Client: The target is an N-acetyltransferase domain-containing protein from Eubacteriales; such enzymes typically move an acetyl group from acetyl-CoA to a substrate. The binder is a nanobody. Here are both sequences.
Target: MQENLYEINSISYQIRIVKECDLDSLLLVKSDASIHADRFQQQNNGKAVYFGAFINNCAVGYVLLSLDNKEDVMPYTNQEKCADMIDLLVIEPLRNYGIGTRLSLVCEKYCKEAAIPYLGLDVNPTDNSAAKRLYERLGYHAVGELHLDGVYEYTDEQGNQGKYEDCCIDMIKRV
Starting nanobody: EVQLVESGGGLVQAGGSLRLSCVASGITDFSSFPAWYRQPPGNERDWVATIINGRIRYADSVKGRFTVSRDNAKNTLYLQMNSLEPEDTATYYCWDVQRNIWGQGTLVTVSS

Modelled complex:
Amino acid sequence: MQENLYEINSISYQIRIVKECDLDSLLLVKSDASIHADRFQQQNNGKAVYFGAFINNCAVGYVLLSLDNKEDVMPYTNQEKCADMIDLLVIEPLRNYGIGTRLSLVCEKYCKEAAIPYLGLDVNPTDNSAAKRLYERLGYHAVGELHLDGVYEYTDEQGNQGKYEDCCIDMIKRV
Amino acid sequence: EVQLVESGGGLVQAGGSLRLSCVASGITDFSSFPAWYRQPPGNERDWVATIINGRIRYADSVKGRFTVSRDNAKNTLYLQMNSLEPEDTATYYCWDVQRNIWGQGTLVTVSS
């Protein structure tokens, strides 16, 4: 199935399912080999579909579509199944050219074809308000309450230790 | 075979300037969006600048100090680096995004 060719400024890119041979290339988008290997294994086990955006087989973006039910949103989907878009990311030079929107639309198409009635995601509404507004324009709406998605420890440029709390809201769309 | 070769790196004092070159061989042109990346010692490669169909974008950390240009007749991409700071110390790479080809890198060391 592969009419997944797209253009930005006359440059052609493809959105397709990640293959094992792509894993090294994905390090350009996120430099964490263990995450990509784990996501590829989830795909092999039928629990997820790992989509990538590629220019001539060089990864420039990705999203993990988890096919496990997004349980926290069940009250808002009338107990119908909801897939989950996880960690949608595009390399910095290519942000704001619509690649991230295309990745989300490919996930929606997959859900429609697989008869999965809802698609959801988490967004930090304070730190990523532009993404939240984009998803609202695409037909997603926020449900439930803010929840802690992760806590990240860091050392700043002065050597001070700190913590970053990633608080997110769920957003869902009937697809 | 297509190769990218960076040059122009070296040791420079803080506040100084350096001009890097990336020469492409084995092709008639660079791709429509070549890029500069850098890798500080012990760290990951960071994006520096990109030309996308004539449009130039810079990382925030280098805006106003670095300038990208290209000479299509020489198949050469340039990075003019001004007001260099010790945190600019890195190996600098050029990248032909469409062909997925990297150069070997050129080391820039900025001493305080």
Where does the nanobody sit?

Consultant: On a mixed surface of the target. Strand residues I8, I11, I55 and C58 and helix residue L28 give it a greasy floor. Loop residues N9, S10, S31 and N56 add polar edges, and a further loop runs from I91 through E92, P93, L94 and R95 to Y97. Every structure and every binding effect we discuss is computed, not measured; whether any of these nanobodies really binds is unknown. Residues are numbered sequentially along each chain.

Client: And what does the starting nanobody place there?

Consultant: In CDR1, S32 touches the target's I11, and F33 covers I11, I55 and L94. In CDR2, T50 meets P93, I52 meets N9 and Y97, N53 hydrogen-bonds to the backbone of N9, and R57 does the same to E92 and P93. In CDR3, W95 lies against L28, C58 and I91, Q98 against I11 and I55, and N100 against C58. Framework W47 and W102 add contacts to E92 and P93, and to L28. This is the first parent.

Client: Take F33M+R57T+R99H+N100D, one edit in CDR1, one in CDR2 and two in CDR3. What happens?

Consultant: This mutant is predicted to diminish binding, so the parent stays. The model finds no reliable placement for it, leaving no new contacts to read. At stake are F33's greasy contacts, R57's backbone hydrogen bonds, N100's contact with C58 and R99's marginal touch on N56. Four edits move together, so none can be singled out.

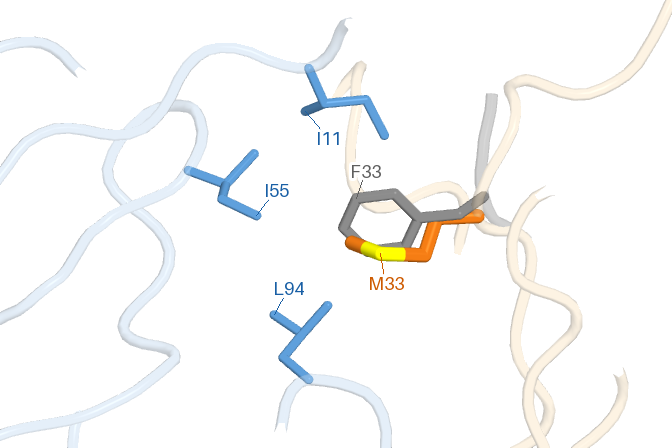
Close-up of F33M, old side chain gray and new one orange, with the target's I11, I55 and L94 in blue. These views use one predicted model apiece and draw its polar contacts as dashes; some don't hold up in repeat predictions, and the text doesn't count them.

Client: What about F33R alone?

Consultant: It too is predicted to diminish binding, and the parent is unchanged. F33 sits on the target's I11, I55 and L94; with R33 the docked arrangement is no longer dependable. A likely reason is that a charged side chain suits that greasy patch poorly.

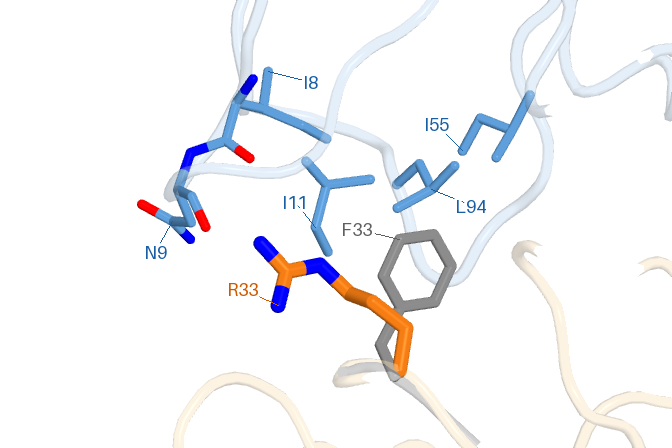
F33R laid onto the earlier design's pose, near the target's I8, N9, I11, I55 and L94.

Client: And R57Q, in CDR2?

Consultant: Binding is predicted to diminish here as well, so R57 remains in the parent. R57 hydrogen-bonds to the backbone of the target's E92 and P93, while the Q57 mutant has no trustworthy pose. Glutamine is polar but uncharged, which may be what costs it.

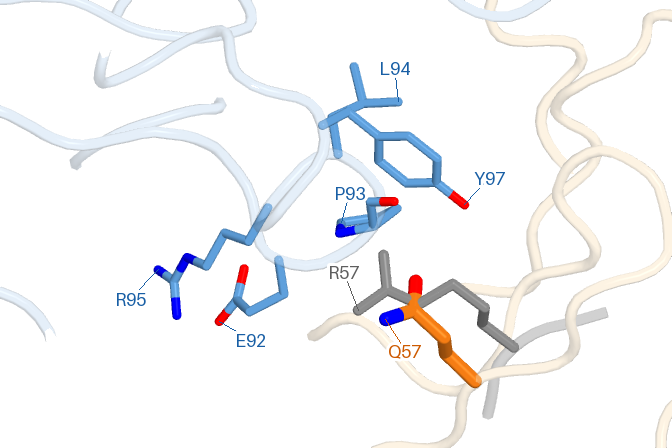
Close-up of R57Q with the target's E92, P93, L94, R95 and Y97.

Client: Now S32N, in CDR1.

Consultant: This edit is predicted to boost binding, and N32 enters the parent. The contacts don't explain it: S32 touches the target's I11, N32 shows no lasting contact, and the neighboring N53 no longer packs against N9.

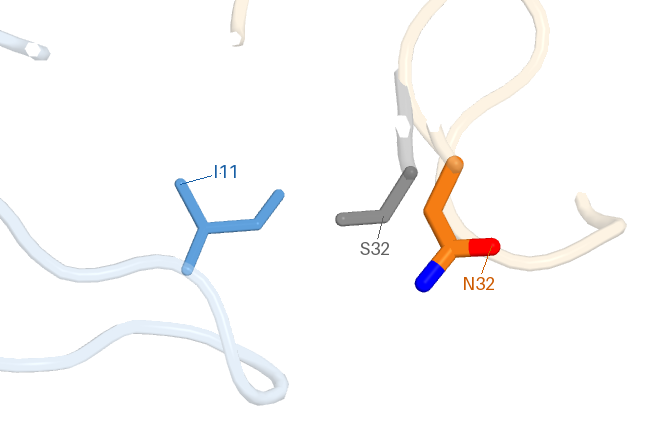
Close-up of S32N beside the target's I11.

Client: On that parent, F33N+N53Y+W95V+R99N?

Consultant: Predicted binding diminishes strongly, and the parent holds. The parent has F33 on the target's I11 and L94, N53 bonded to the backbone of N9, and W95 across L28, C58 and I91; R99 barely meets N56. The mutant has no credible pose. Replacing two large aromatics with smaller side chains may contribute, but the edits can't be separated.

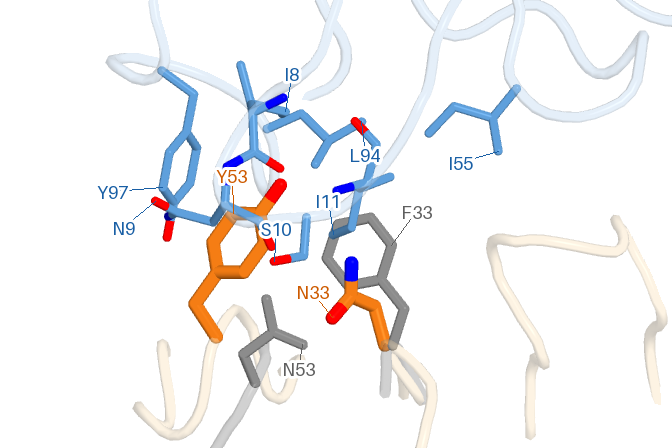
N53Y and F33N laid onto the earlier design's pose, near the target's I8, N9, S10, I11, I55, L94 and Y97.

Client: F33T+R57Y?

Consultant: Again a large predicted drop in binding, with the parent kept. F33's contacts with the target's I11 and L94 are at stake, as are R57's hydrogen bonds to the backbone of P93 and R95. The mutant's placement is unreliable. Losing a greasy side chain and a positive charge together could explain it, though not which matters more.

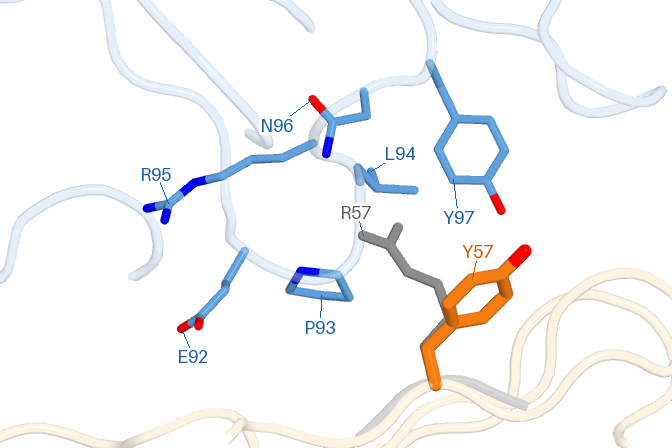
R57Y laid onto the earlier design's pose, near the target's E92, P93, L94, R95, N96 and Y97.

Client: R57K+V97I, then, in CDR2 and CDR3?

Consultant: The pair is predicted to boost binding and becomes the parent. K57 keeps both hydrogen bonds to the backbone of the target's P93 and R95, plausibly because it keeps the positive charge. I97 leaves I55 for L94, and F33 gains I8, while N53 loses its hydrogen bond to N9. The credit belongs to the pair.

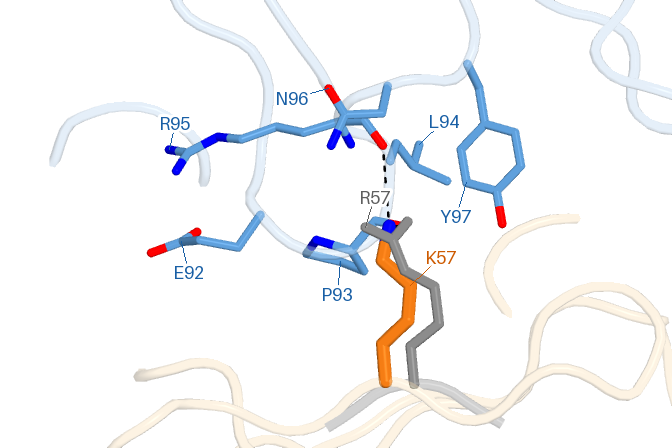
Close-up of R57K with the target's E92, P93, L94, R95, N96 and Y97.

Client: F33M by itself, on this parent?

Consultant: Predicted binding is essentially unchanged, so the parent keeps F33. M33 still covers the target's I11 and L94 but lets go of I8, and R99's backbone hydrogen bond to N56 disappears. Methionine is also greasy, which probably lets it stand in for phenylalanine.

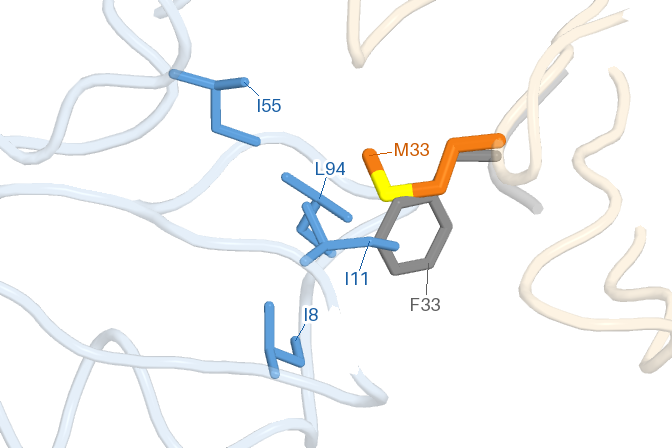
Close-up of F33M with the target's I8, I11, I55 and L94.

Client: K57D+Q98V?

Consultant: The double mutant is predicted to diminish binding and is not carried forward. K57 bonds to the backbone of the target's P93 and R95; D57 holds nothing steadily, perhaps because its charge is reversed. V98 keeps Q98's contact with I11 and adds a backbone hydrogen bond to N56, but R99's bond to N56 and W102's contact with L28 go. Q98V isn't tested alone here.

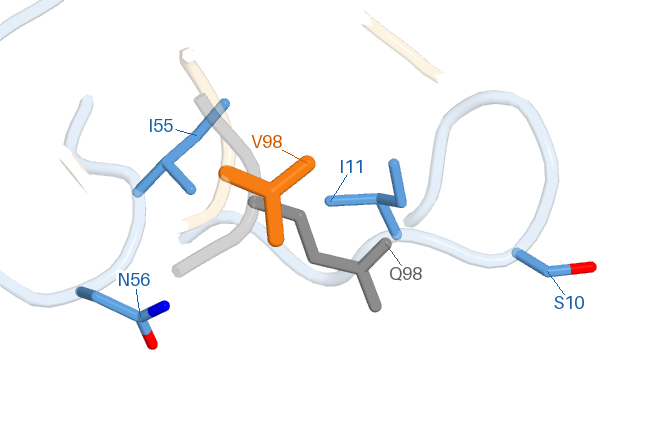
Close-up of Q98V with the target's S10, I11, I55 and N56.

Client: N53D, in CDR2?

Consultant: That edit is predicted to boost binding, so D53 joins the parent. N53 and D53 both pack against the target's N9. The added negative charge is the obvious difference, but the listed contacts don't show how it helps.

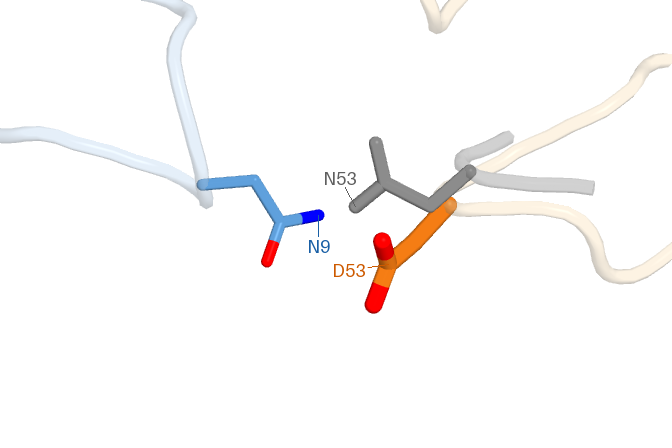
Close-up of N53D beside the target's N9.

Client: N32G+I52L+W95F+N100K?

Consultant: Binding is predicted to diminish strongly; the parent stands. G32 loses N32's hydrogen bond to the target's S10, as expected without a side chain. L52 keeps I52's contact with Y97, F95 keeps L28 and C58 but not I91, and K100 still meets C58. Elsewhere, F33 trades I8 for I55, I97 gains P93, and a backbone bond to N56 passes from R99 to Q98. The blame stays shared.

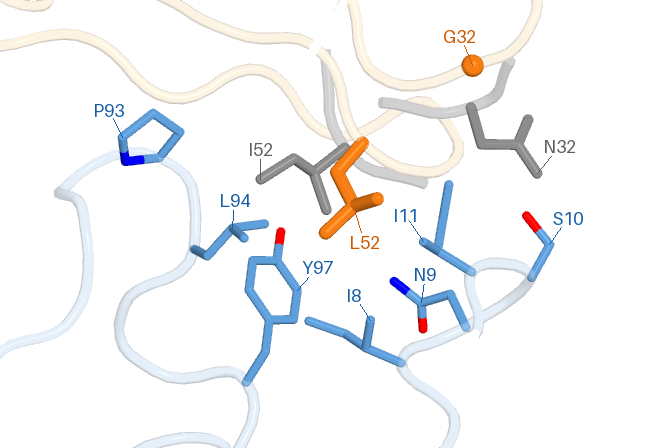
Close-up of I52L and N32G with the target's I8, N9, S10, I11, P93, L94 and Y97.

Client: Q98L, in CDR3?

Consultant: A strong predicted loss of binding, and Q98 stays. L98 gives up the contact with the target's I11, though its backbone hydrogen-bonds to N56. Around it, N32 loses S10 and F33 loses I8 and L94, while D53 gains a bond to the backbone of S10. Greasiness alone is apparently not enough at this position.

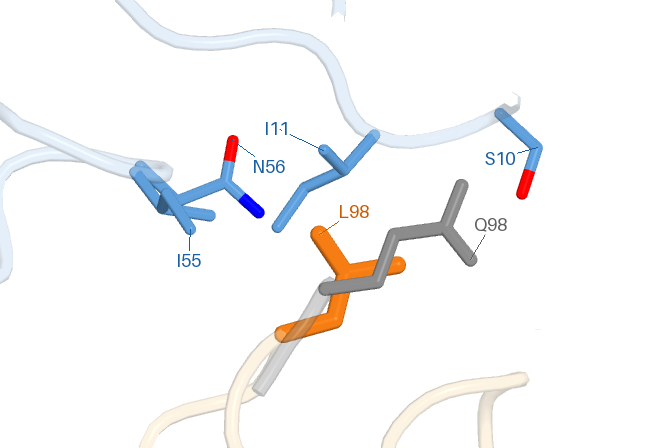
Close-up of Q98L with the target's S10, I11, I55 and N56.

Client: F33L+P34N+I52F+Q98V, spread over all three loops?

Consultant: Together they are predicted to boost binding, and all four enter the parent. I52 meets only the target's Y97, whereas F52 covers I8, N9, I11, L94 and Y97, probably helped by its larger aromatic ring. L33 keeps I11 and L94 but drops I8. V98 keeps I11 and adds a backbone bond to N56, and I97 gains P93. K57's bond to P93 and R99's to N56 are lost; position 34 has no steady contact either way. No single edit earns the credit.

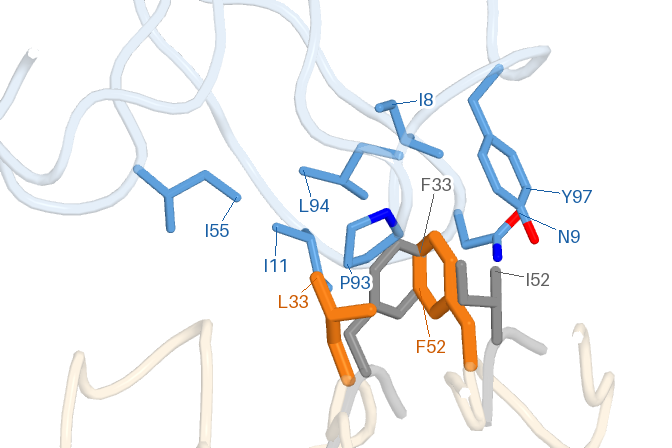
Close-up of I52F and F33L with the target's I8, N9, I11, I55, P93, L94 and Y97.

Client: F52Y?

Consultant: It is predicted to diminish binding strongly, and F52 stays. F52 spans the target's I8, N9, I11, L94 and Y97, but Y52 yields no dependable pose. The extra polar hydroxyl may sit badly among mostly greasy neighbors.

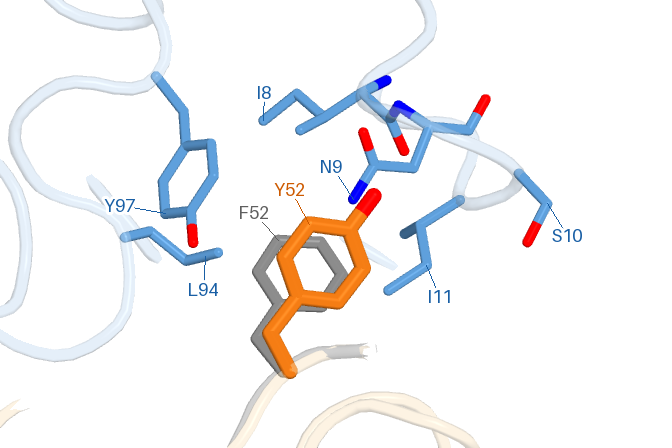
F52Y laid onto the earlier design's pose, near the target's I8, N9, S10, I11, L94 and Y97.

Client: D53G?

Consultant: Predicted binding barely moves, so the parent is kept. D53 packs against and hydrogen-bonds to the target's N9; G53 does neither. N32 switches its hydrogen bond from S10 to the backbone of N9, which may offset the loss.

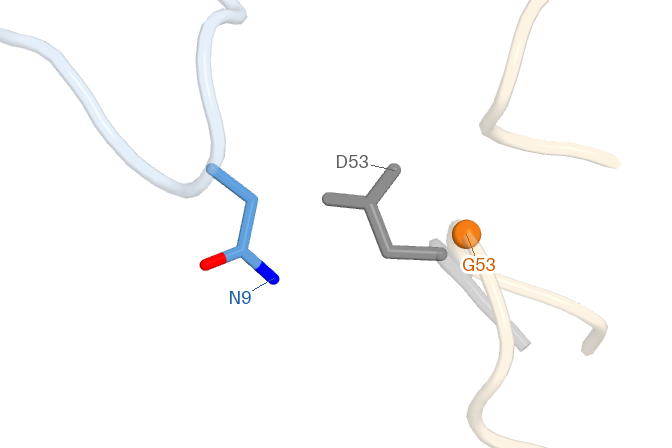
Close-up of D53G beside the target's N9.

Client: F52V?

Consultant: Much weaker binding is predicted, and the parent is unchanged. Of F52's five target contacts, V52 retains only Y97. Valine is probably too small to cover the rest.

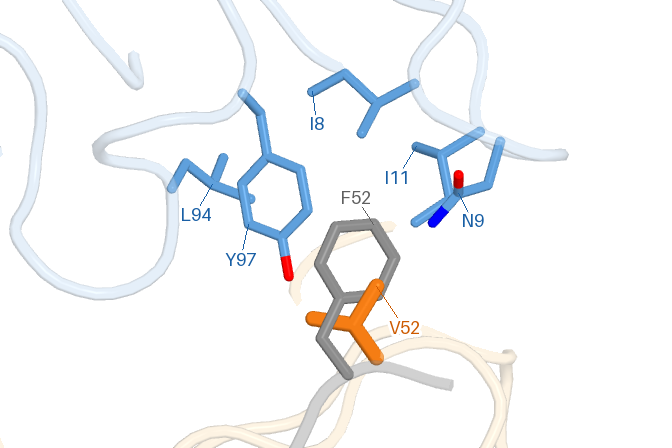
Close-up of F52V with the target's I8, N9, I11, L94 and Y97.

Client: T50I+F52L, both in CDR2?

Consultant: This pair is predicted to diminish binding strongly and is left out of the parent. T50 touches the target's P93, and F52 covers its five residues; the mutant has no reliable pose. Losing the aromatic ring may matter, but T50I can't be cleared.

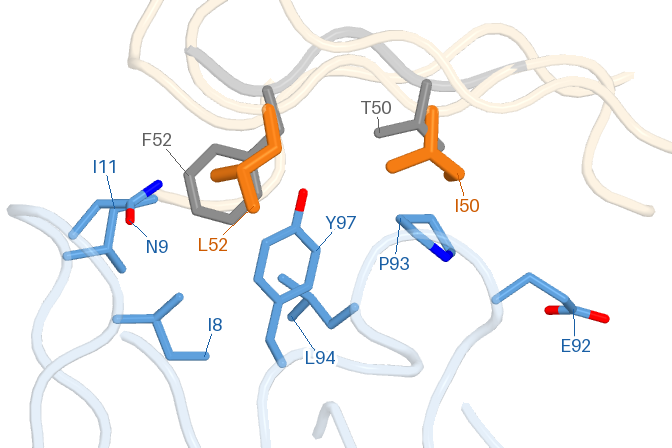
F52L and T50I laid onto the earlier design's pose, near the target's I8, N9, I11, E92, P93, L94 and Y97.

Client: K57M?

Consultant: A large predicted drop in binding, so K57 remains. K57 hydrogen-bonds to the backbone of the target's R95, and the M57 mutant loses any convincing placement. Methionine has no charge and can't replace that bond.

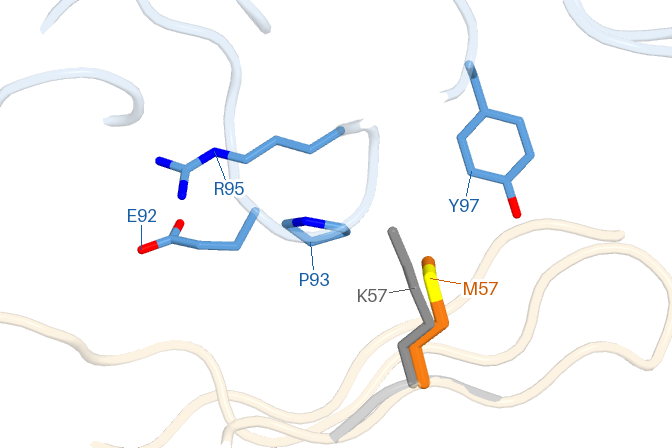
Close-up of K57M with the target's E92, P93, R95 and Y97.

Client: Which design comes out best?

Consultant: The parent holding N32, L33, N34, F52, D53, K57, I97 and V98. Its predicted binding is far better than the starting nanobody's, and its modelled interface is confident.
Final nanobody: EVQLVESGGGLVQAGGSLRLSCVASGITDFSNLNAWYRQPPGNERDWVATIFDGRIKYADSVKGRFTVSRDNAKNTLYLQMNSLEPEDTATYYCWDIVRNIWGQGTLVTVSS

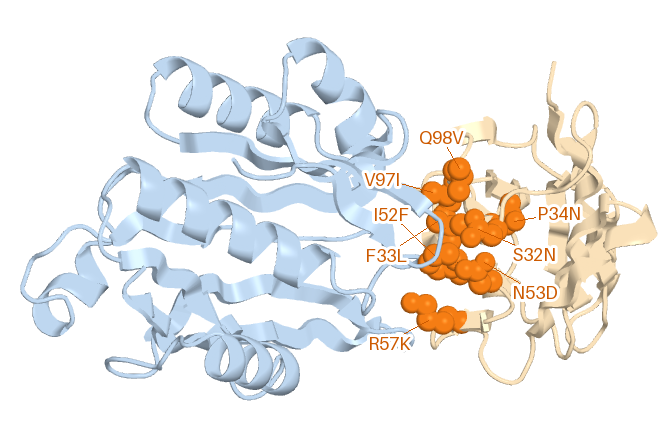
The whole final complex, target pale blue and nanobody pale orange, with side chains that differ from the start as orange spheres.

Client: So what does this target want from a binder?

Consultant: The predictions favor a large, purely greasy aromatic at position 52, spanning the target's I8, I11, L94 and Y97; tyrosine and valine both fare much worse there. Position 57 needs a positive charge facing the backbone around P93 and R95. Lysine and arginine serve, while glutamine and methionine fail alone, and threonine, tyrosine and aspartate fail in company.

Position 33 favors a greasy side chain against I11 and L94: phenylalanine, methionine and leucine are all tolerated in some background, but arginine is not. At 98, valine appears in the best design and leucine is to be avoided, though valine's own effect is never isolated. Asparagine at 32 helps, and it can bond to S10. Aspartate at 53 helps when it arrives, yet glycine later does about as well, so that position looks forgiving.

Keep W95 on L28 and I91, and T50 and W47 on P93, as the cautious choice: changes at 95 and 50 appear only in losing combinations, and W47 is never varied.